Side-chain changes in a minibinder against a flavodoxin-like protein

The target was a flavodoxin-like domain-containing protein from Bacillota. Its site was a largely helical surface of phenylalanine, methionine and leucine side chains, bordered by charged residues. The binder was a minibinder of 83 residues. All structures and effects on binding described here came from computational prediction, not from laboratory measurement.

Target sequence: MKDVLCIYYSRTGKTKQAMEEVALALDAELVEITDGQDRSGFSGFMLSGMEAMRRSTRPLKPFETERNLENYRLVVLGTPVWAGRCSSVIRALLKRRGLEMKRVAYLLTRDSDKRYEEIYDQMDQYVSKPRIAAGSVRVGDVGYAFWRDKFIQEVKAFLG

Starting binder sequence: VNEDELNEDDGDDQVEKFFKLMYKVYEDFLKKLAKKTGGKSTEEELEKYAINSLAEYVKKHGINKVKEDELKAFADKKVDEYQ

In the starting design, the binder's first helix laid F18, F19, M22, Y23 and Y26 across a patch centred on target M46, M50 and M53. From its second helix, I51 joined that patch, A55 and V58 met target F42, and E47 formed salt bridges with target R54 and R58. Each variant was made from, and compared with, the best design so far, called the reference.

Following Y26->A in the binder's first helix, predicted binding was reduced. The tyrosine had rested against target M50, which alanine hardly reached. The binder shifted, gaining some contacts but losing others, including the salt bridge from its E3 to target R11. The large ring probably helped to seat the helix, and Y26 was kept.

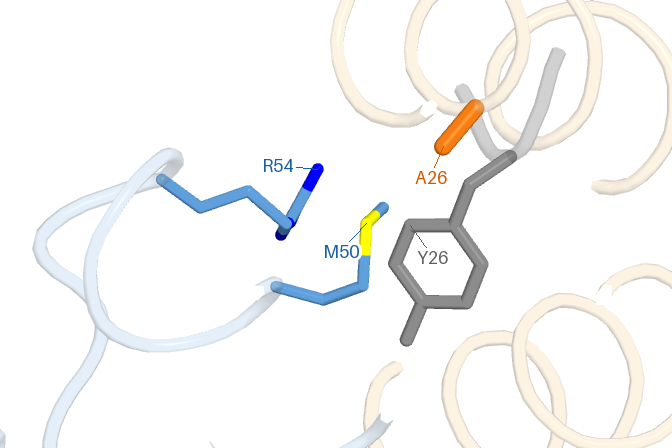
Binder Y26->A beside target M50 and R54, with the old side chain in gray, the new one in orange and target residues in blue. Each close-up shows one of several predicted models, with close polar atoms joined by dashes; the text follows the consensus of the predictions, so the two can differ.

The next variant combined G11->A and E27->H in the first helix. Modelled binding was diminished by the pair. Neither position held a steady contact with the target before or after, although the bridge from binder E3 to target R11 disappeared. The local contacts did not explain the result, and neither change was retained.

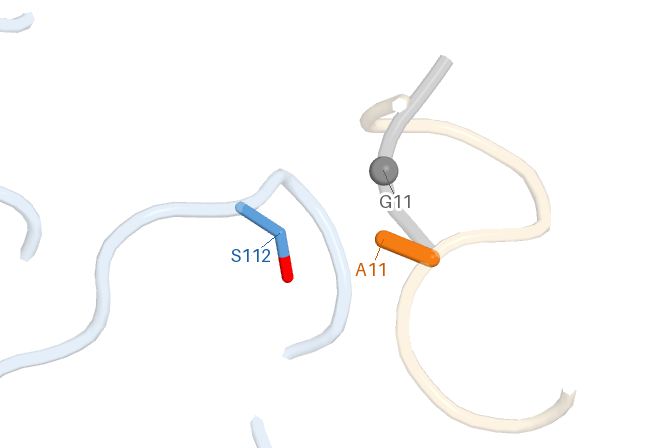
Binder G11->A, shown with target S112.

What E43->R in the second helix did to predicted binding was essentially nothing. The glutamate had only grazed target R54, and arginine placed a like charge near it, while binder I51 lost contact with target S43. Any repulsion seemed to cost little, perhaps because both long side chains could move. The reference stood.

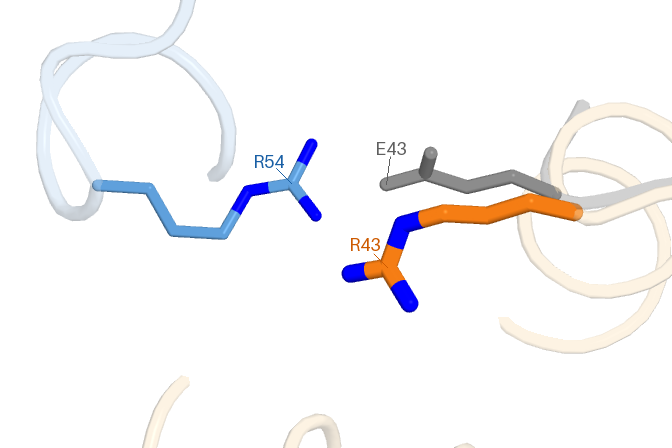
Binder E43->R next to target R54.

A variant with D4->H in the binder's opening loop and F19->Y in its first helix roughly matched the reference in computed binding. Histidine removed a negative charge near target D111 and made no steady contact. Tyrosine kept most of the phenylalanine's packing, losing target M46 but adding a hydrogen bond to the backbone of target F45. The changes may each have been neutral or may have cancelled, and neither was carried forward.

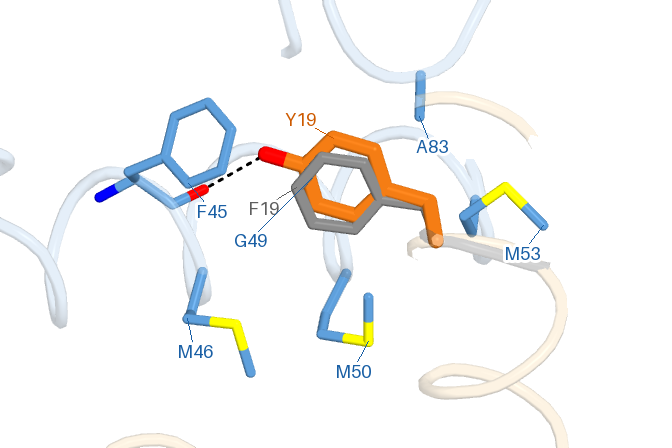
Binder F19->Y among target F45, M46, G49, M50, M53 and A83.

Following Y23->D and I51->L, one in each of these helices, predicted binding was about the same. Binder Y23 had lain against target M50, M53 and R54. Aspartate gave up M53 but held the other two and formed a salt bridge with R54. Leucine kept target S43 and L47 while losing M46 and M50, and binder V58 picked up M46. The new interactions may have offset the lost packing, and the reference was unchanged.

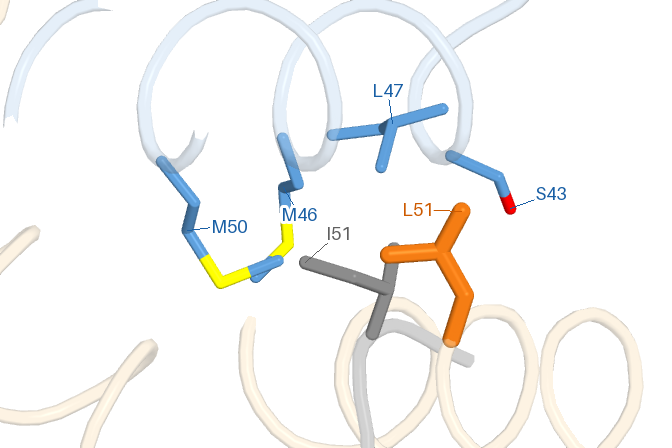
Binder I51->L with target S43, M46, L47 and M50.

The change I51->Y was then examined alone, and it weakened modelled binding. Tyrosine touched target L47 and M50 but no longer S43 or M46, and the binder's opening loop lost contacts with target F42, F45 and R11. A bulky ring with a polar tip probably fitted this space less well than isoleucine, which stayed.

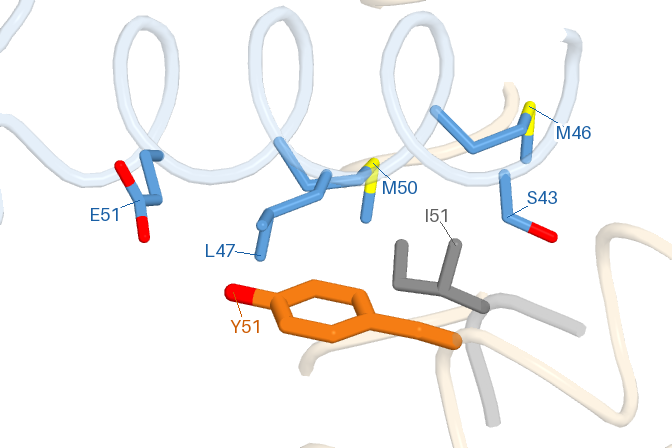
Binder I51->Y with target S43, M46, L47, M50 and E51.

Relative to the reference, L54->M in the second helix made essentially no difference to predicted binding. Leucine had brushed target M46, and methionine brushed both M46 and M50 without settling against either. This marginal position appeared to accept either hydrophobic side chain, and the change was not adopted.

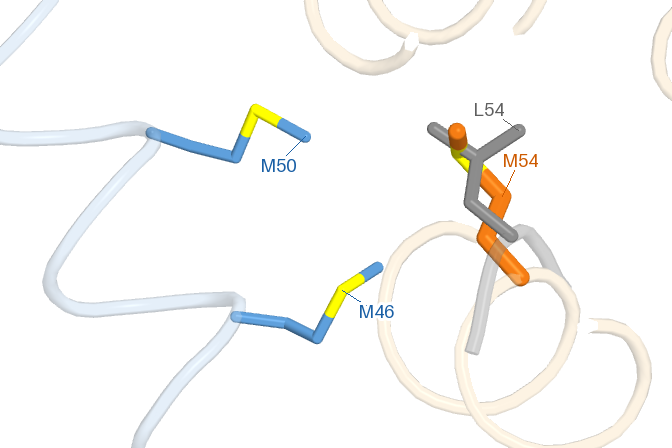
Binder L54->M near target M46 and M50.

The variant A55->V, also in the second helix, outperformed the reference in computed binding. Alanine had reached only target F42, whereas valine met F42, S43 and M46. Its extra methyl groups plausibly filled space against this mostly nonpolar surface. That apparently outweighed losing the salt bridge from binder E47 to target R58, along with the contacts that binder I51 and N52 had made with target S43. This variant became the reference.

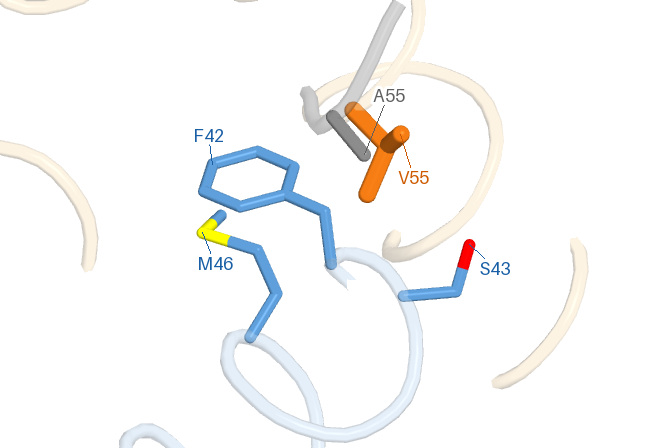
Binder A55->V against target F42, S43 and M46.

Following E3->I in the opening loop and Y26->L in the first helix, predicted binding fell sharply. Isoleucine lost the glutamate's salt bridge to target R11 and its packing against target F45. Leucine still met target M50 and also reached R54, but the binder shifted. Despite new contacts around target R54, binder Y23 left target M50 and binder I51 left target M46. The two changes could not be judged separately, and both were discarded.

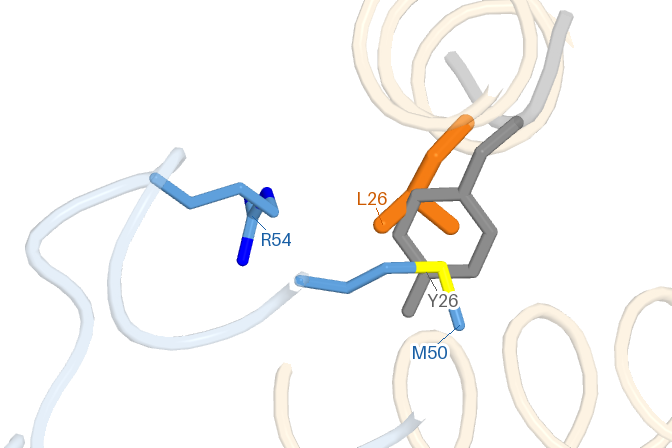
Binder Y26->L beside target M50 and R54.

Next came E47->W in the second helix, which diminished modelled binding. A salt bridge with target R54 was exchanged for packing against target L47 and R58, and binder M22 lost contact with target M46. A large ring seemed a poor substitute for an acid beside these arginines, so E47 remained.

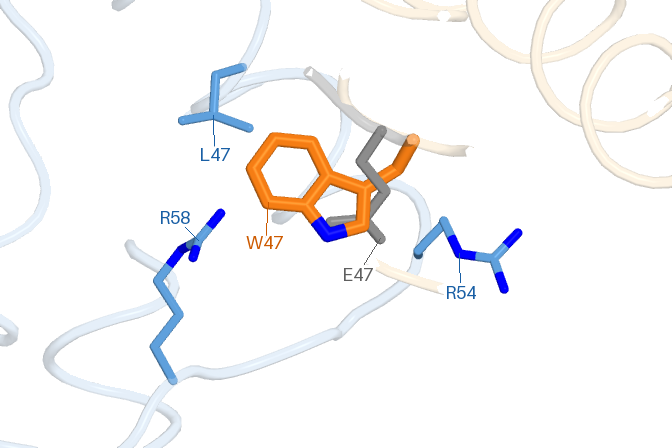
Binder E47->W with target L47, R54 and R58.

What V55->D did to predicted binding was to reduce it greatly. Aspartate formed a hydrogen bond with target S43 but gave up valine's packing against F42, S43 and M46. The return of the bridge from binder E47 to target R58 did not compensate. Taking water away from a carboxylate is costly, which probably made it ill suited to a place between phenylalanine and methionine. Valine stayed.

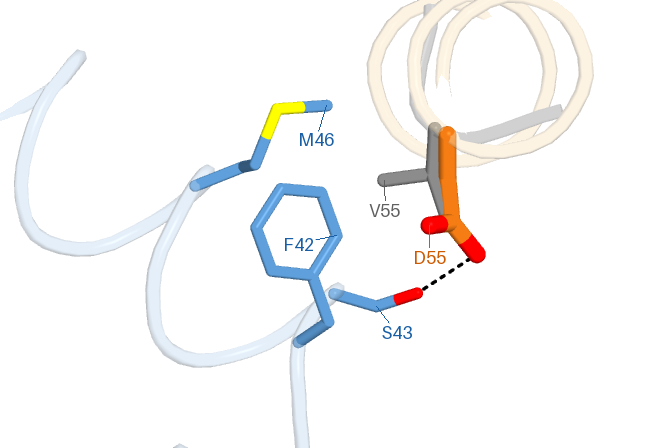
Binder V55->D with target F42, S43 and M46.

The pair K20->L and V55->K fell far below the reference in computed binding and was set aside. Binder K20, in the first helix, had only skimmed target M53, while V55 had sat against target F42, S43 and M46. The variant could not be placed reliably on the target, so its contacts were unknown. A charge at position 55 was a plausible cause, given the aspartate result, but this variant did not isolate it.

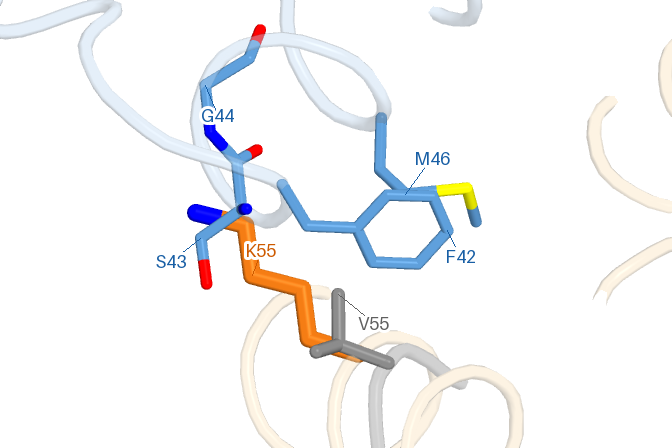
Binder V55->K, overlaid on the earlier design's pose, with target F42, S43, G44 and M46.

Following Y23->D and E47->Q, predicted binding was much reduced. Aspartate again formed a salt bridge with target R54, but this time it held neither M50 nor M53. Glutamine lost the bridge that binder E47 had made to R54, and binder I51 came away from target M46. The earlier Y23->D variant had a different partner change and a different reference, so its tolerance of aspartate may have depended on that setting. Neither change was kept.

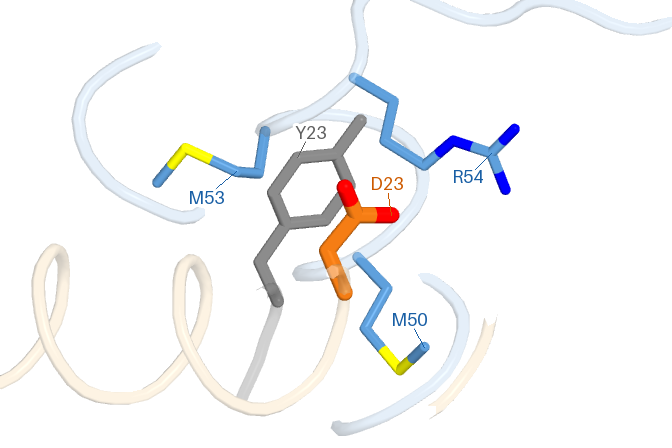
Binder Y23->D facing target M50, M53 and R54.

The changes E47->D and I51->Q were examined together, and they greatly diminished modelled binding. The shorter acid preserved the salt bridge to target R54, but glutamine made only glancing contacts where isoleucine had pressed against target M46 and M50. The binder moved, its M22 leaving target M46 and its Y23 leaving target M50. A polar amide in the hydrophobic patch was the likelier cause, though it was not tested alone. The reference stood.

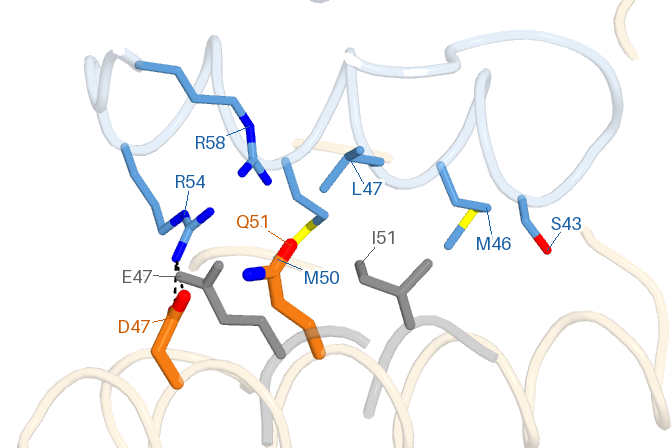
Binder I51->Q and E47->D with target S43, M46, L47, M50, R54 and R58.

The effect of Y23->Q was a large loss of predicted binding. Glutamine stayed against target R54 but lost both M50 and M53. Binder L6 also lost target F45, and binder I51 lost target M46. Together with the aspartate variants, this suggested that position 23 needed to keep some hold on the methionines, since the only replacement tolerated had still touched M50. Tyrosine was retained.

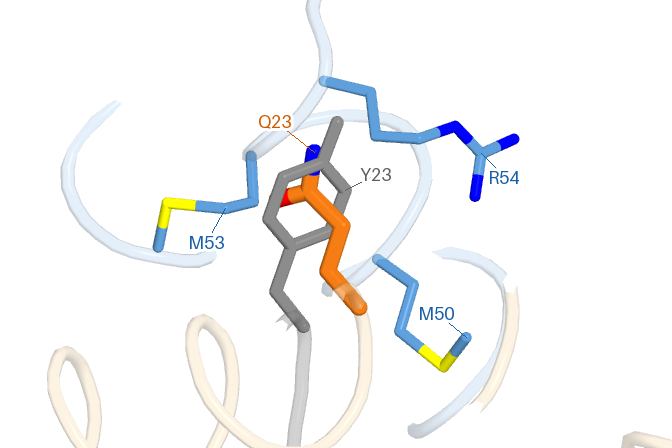
Binder Y23->Q facing target M50, M53 and R54.

The variant V1->I, at the binder's amino terminus, was about level with the reference in computed binding. Both side chains lay against target F42. An extra carbon at the end of a loop apparently added little, and the change was not taken up.

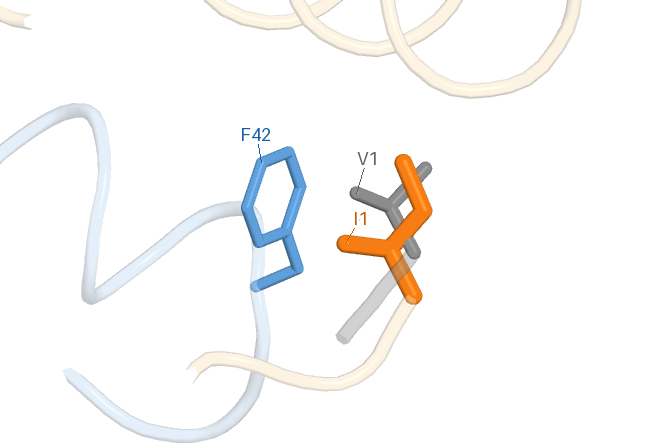
Binder V1->I beside target F42.

Following F18->L in the first helix, predicted binding dropped steeply. Phenylalanine had rested on target M46, which leucine scarcely reached. The binder shifted and found other contacts, but its F19 lost target M53, its Y23 lost target M50 and its E3 lost target R11. Hydrophobic character alone seemed insufficient here, with the ring's reach and flat face probably mattering too. F18 stayed.

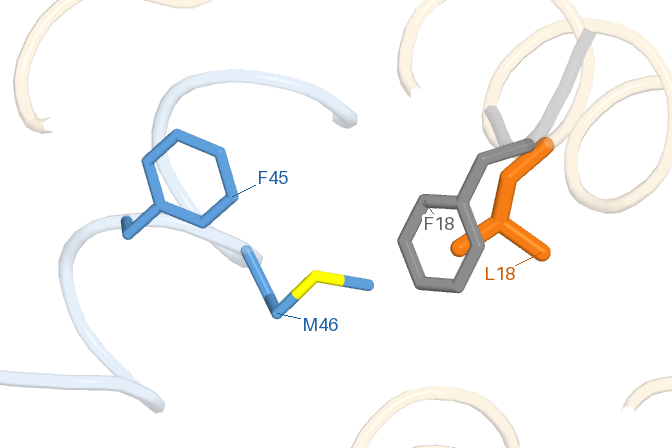
Binder F18->L near target F45 and M46.

The neighbouring changes F19->I and K20->L were examined together, and modelled binding was enhanced by them. Isoleucine kept target F45, M50 and M53 while giving up M46, G49 and A83. Leucine settled against target M53, which lysine had only skimmed. Binder F18 also gained target F42, and binder E27 gained packing and a salt bridge with target R54. The helix may have seated better, although neither change could be credited alone. The presence of L20 here also pointed to V55->K as the trouble in the earlier pair. Both changes were carried forward.

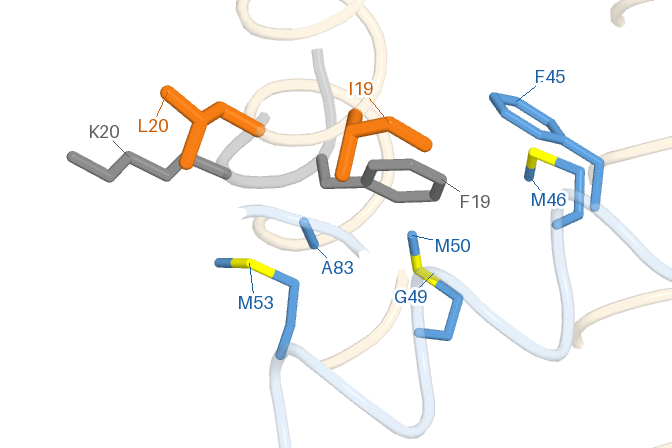
Binder F19->I and K20->L with target F45, M46, G49, M50, M53 and A83.

The best design overall therefore carried F19->I, K20->L and A55->V. Its predicted binding was far better than that of the starting design, and its interface was modelled with confidence.

Final binder sequence: VNEDELNEDDGDDQVEKFILLMYKVYEDFLKKLAKKTGGKSTEEELEKYAINSLVEYVKKHGINKVKEDELKAFADKKVDEYQ

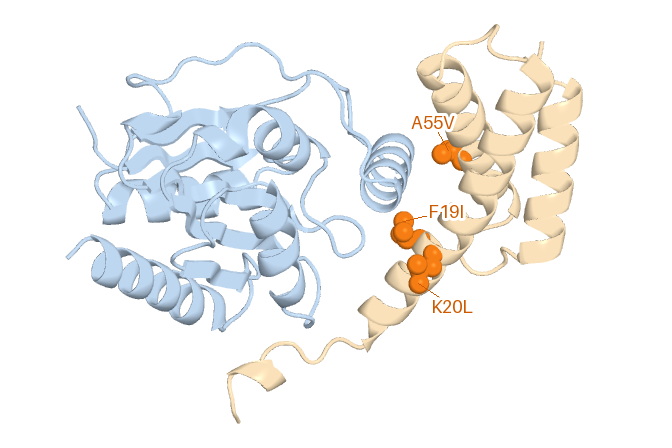
The whole final complex, with the target in pale blue, the binder in pale orange and side chains that differ from the start as orange spheres.

Taken together, the predictions favored a binder that covered target F42, F45, M46, M50 and M53 with a continuous hydrophobic face. On the binder's first helix, they favored aromatic rings at positions 18, 23 and 26, with F18 against target M46 and both tyrosines against target M50, plus the aliphatic pair I19 and L20 around target M53. On the second helix, they favored branched nonpolar side chains, isoleucine at 51 and valine at 55. At the rim, acids suited the target's basic residues: binder E27 and E43 ended up paired with target R54, and binder E16 with target K114, though none of these bridges was shown to be essential.

The predictions disfavored a charge at binder position 55, tyrosine and probably glutamine at 51, tryptophan at 47, and smaller side chains that let positions 18, 23 or 26 slip off the methionines. A new salt bridge or hydrogen bond seldom made up for lost packing on that central patch.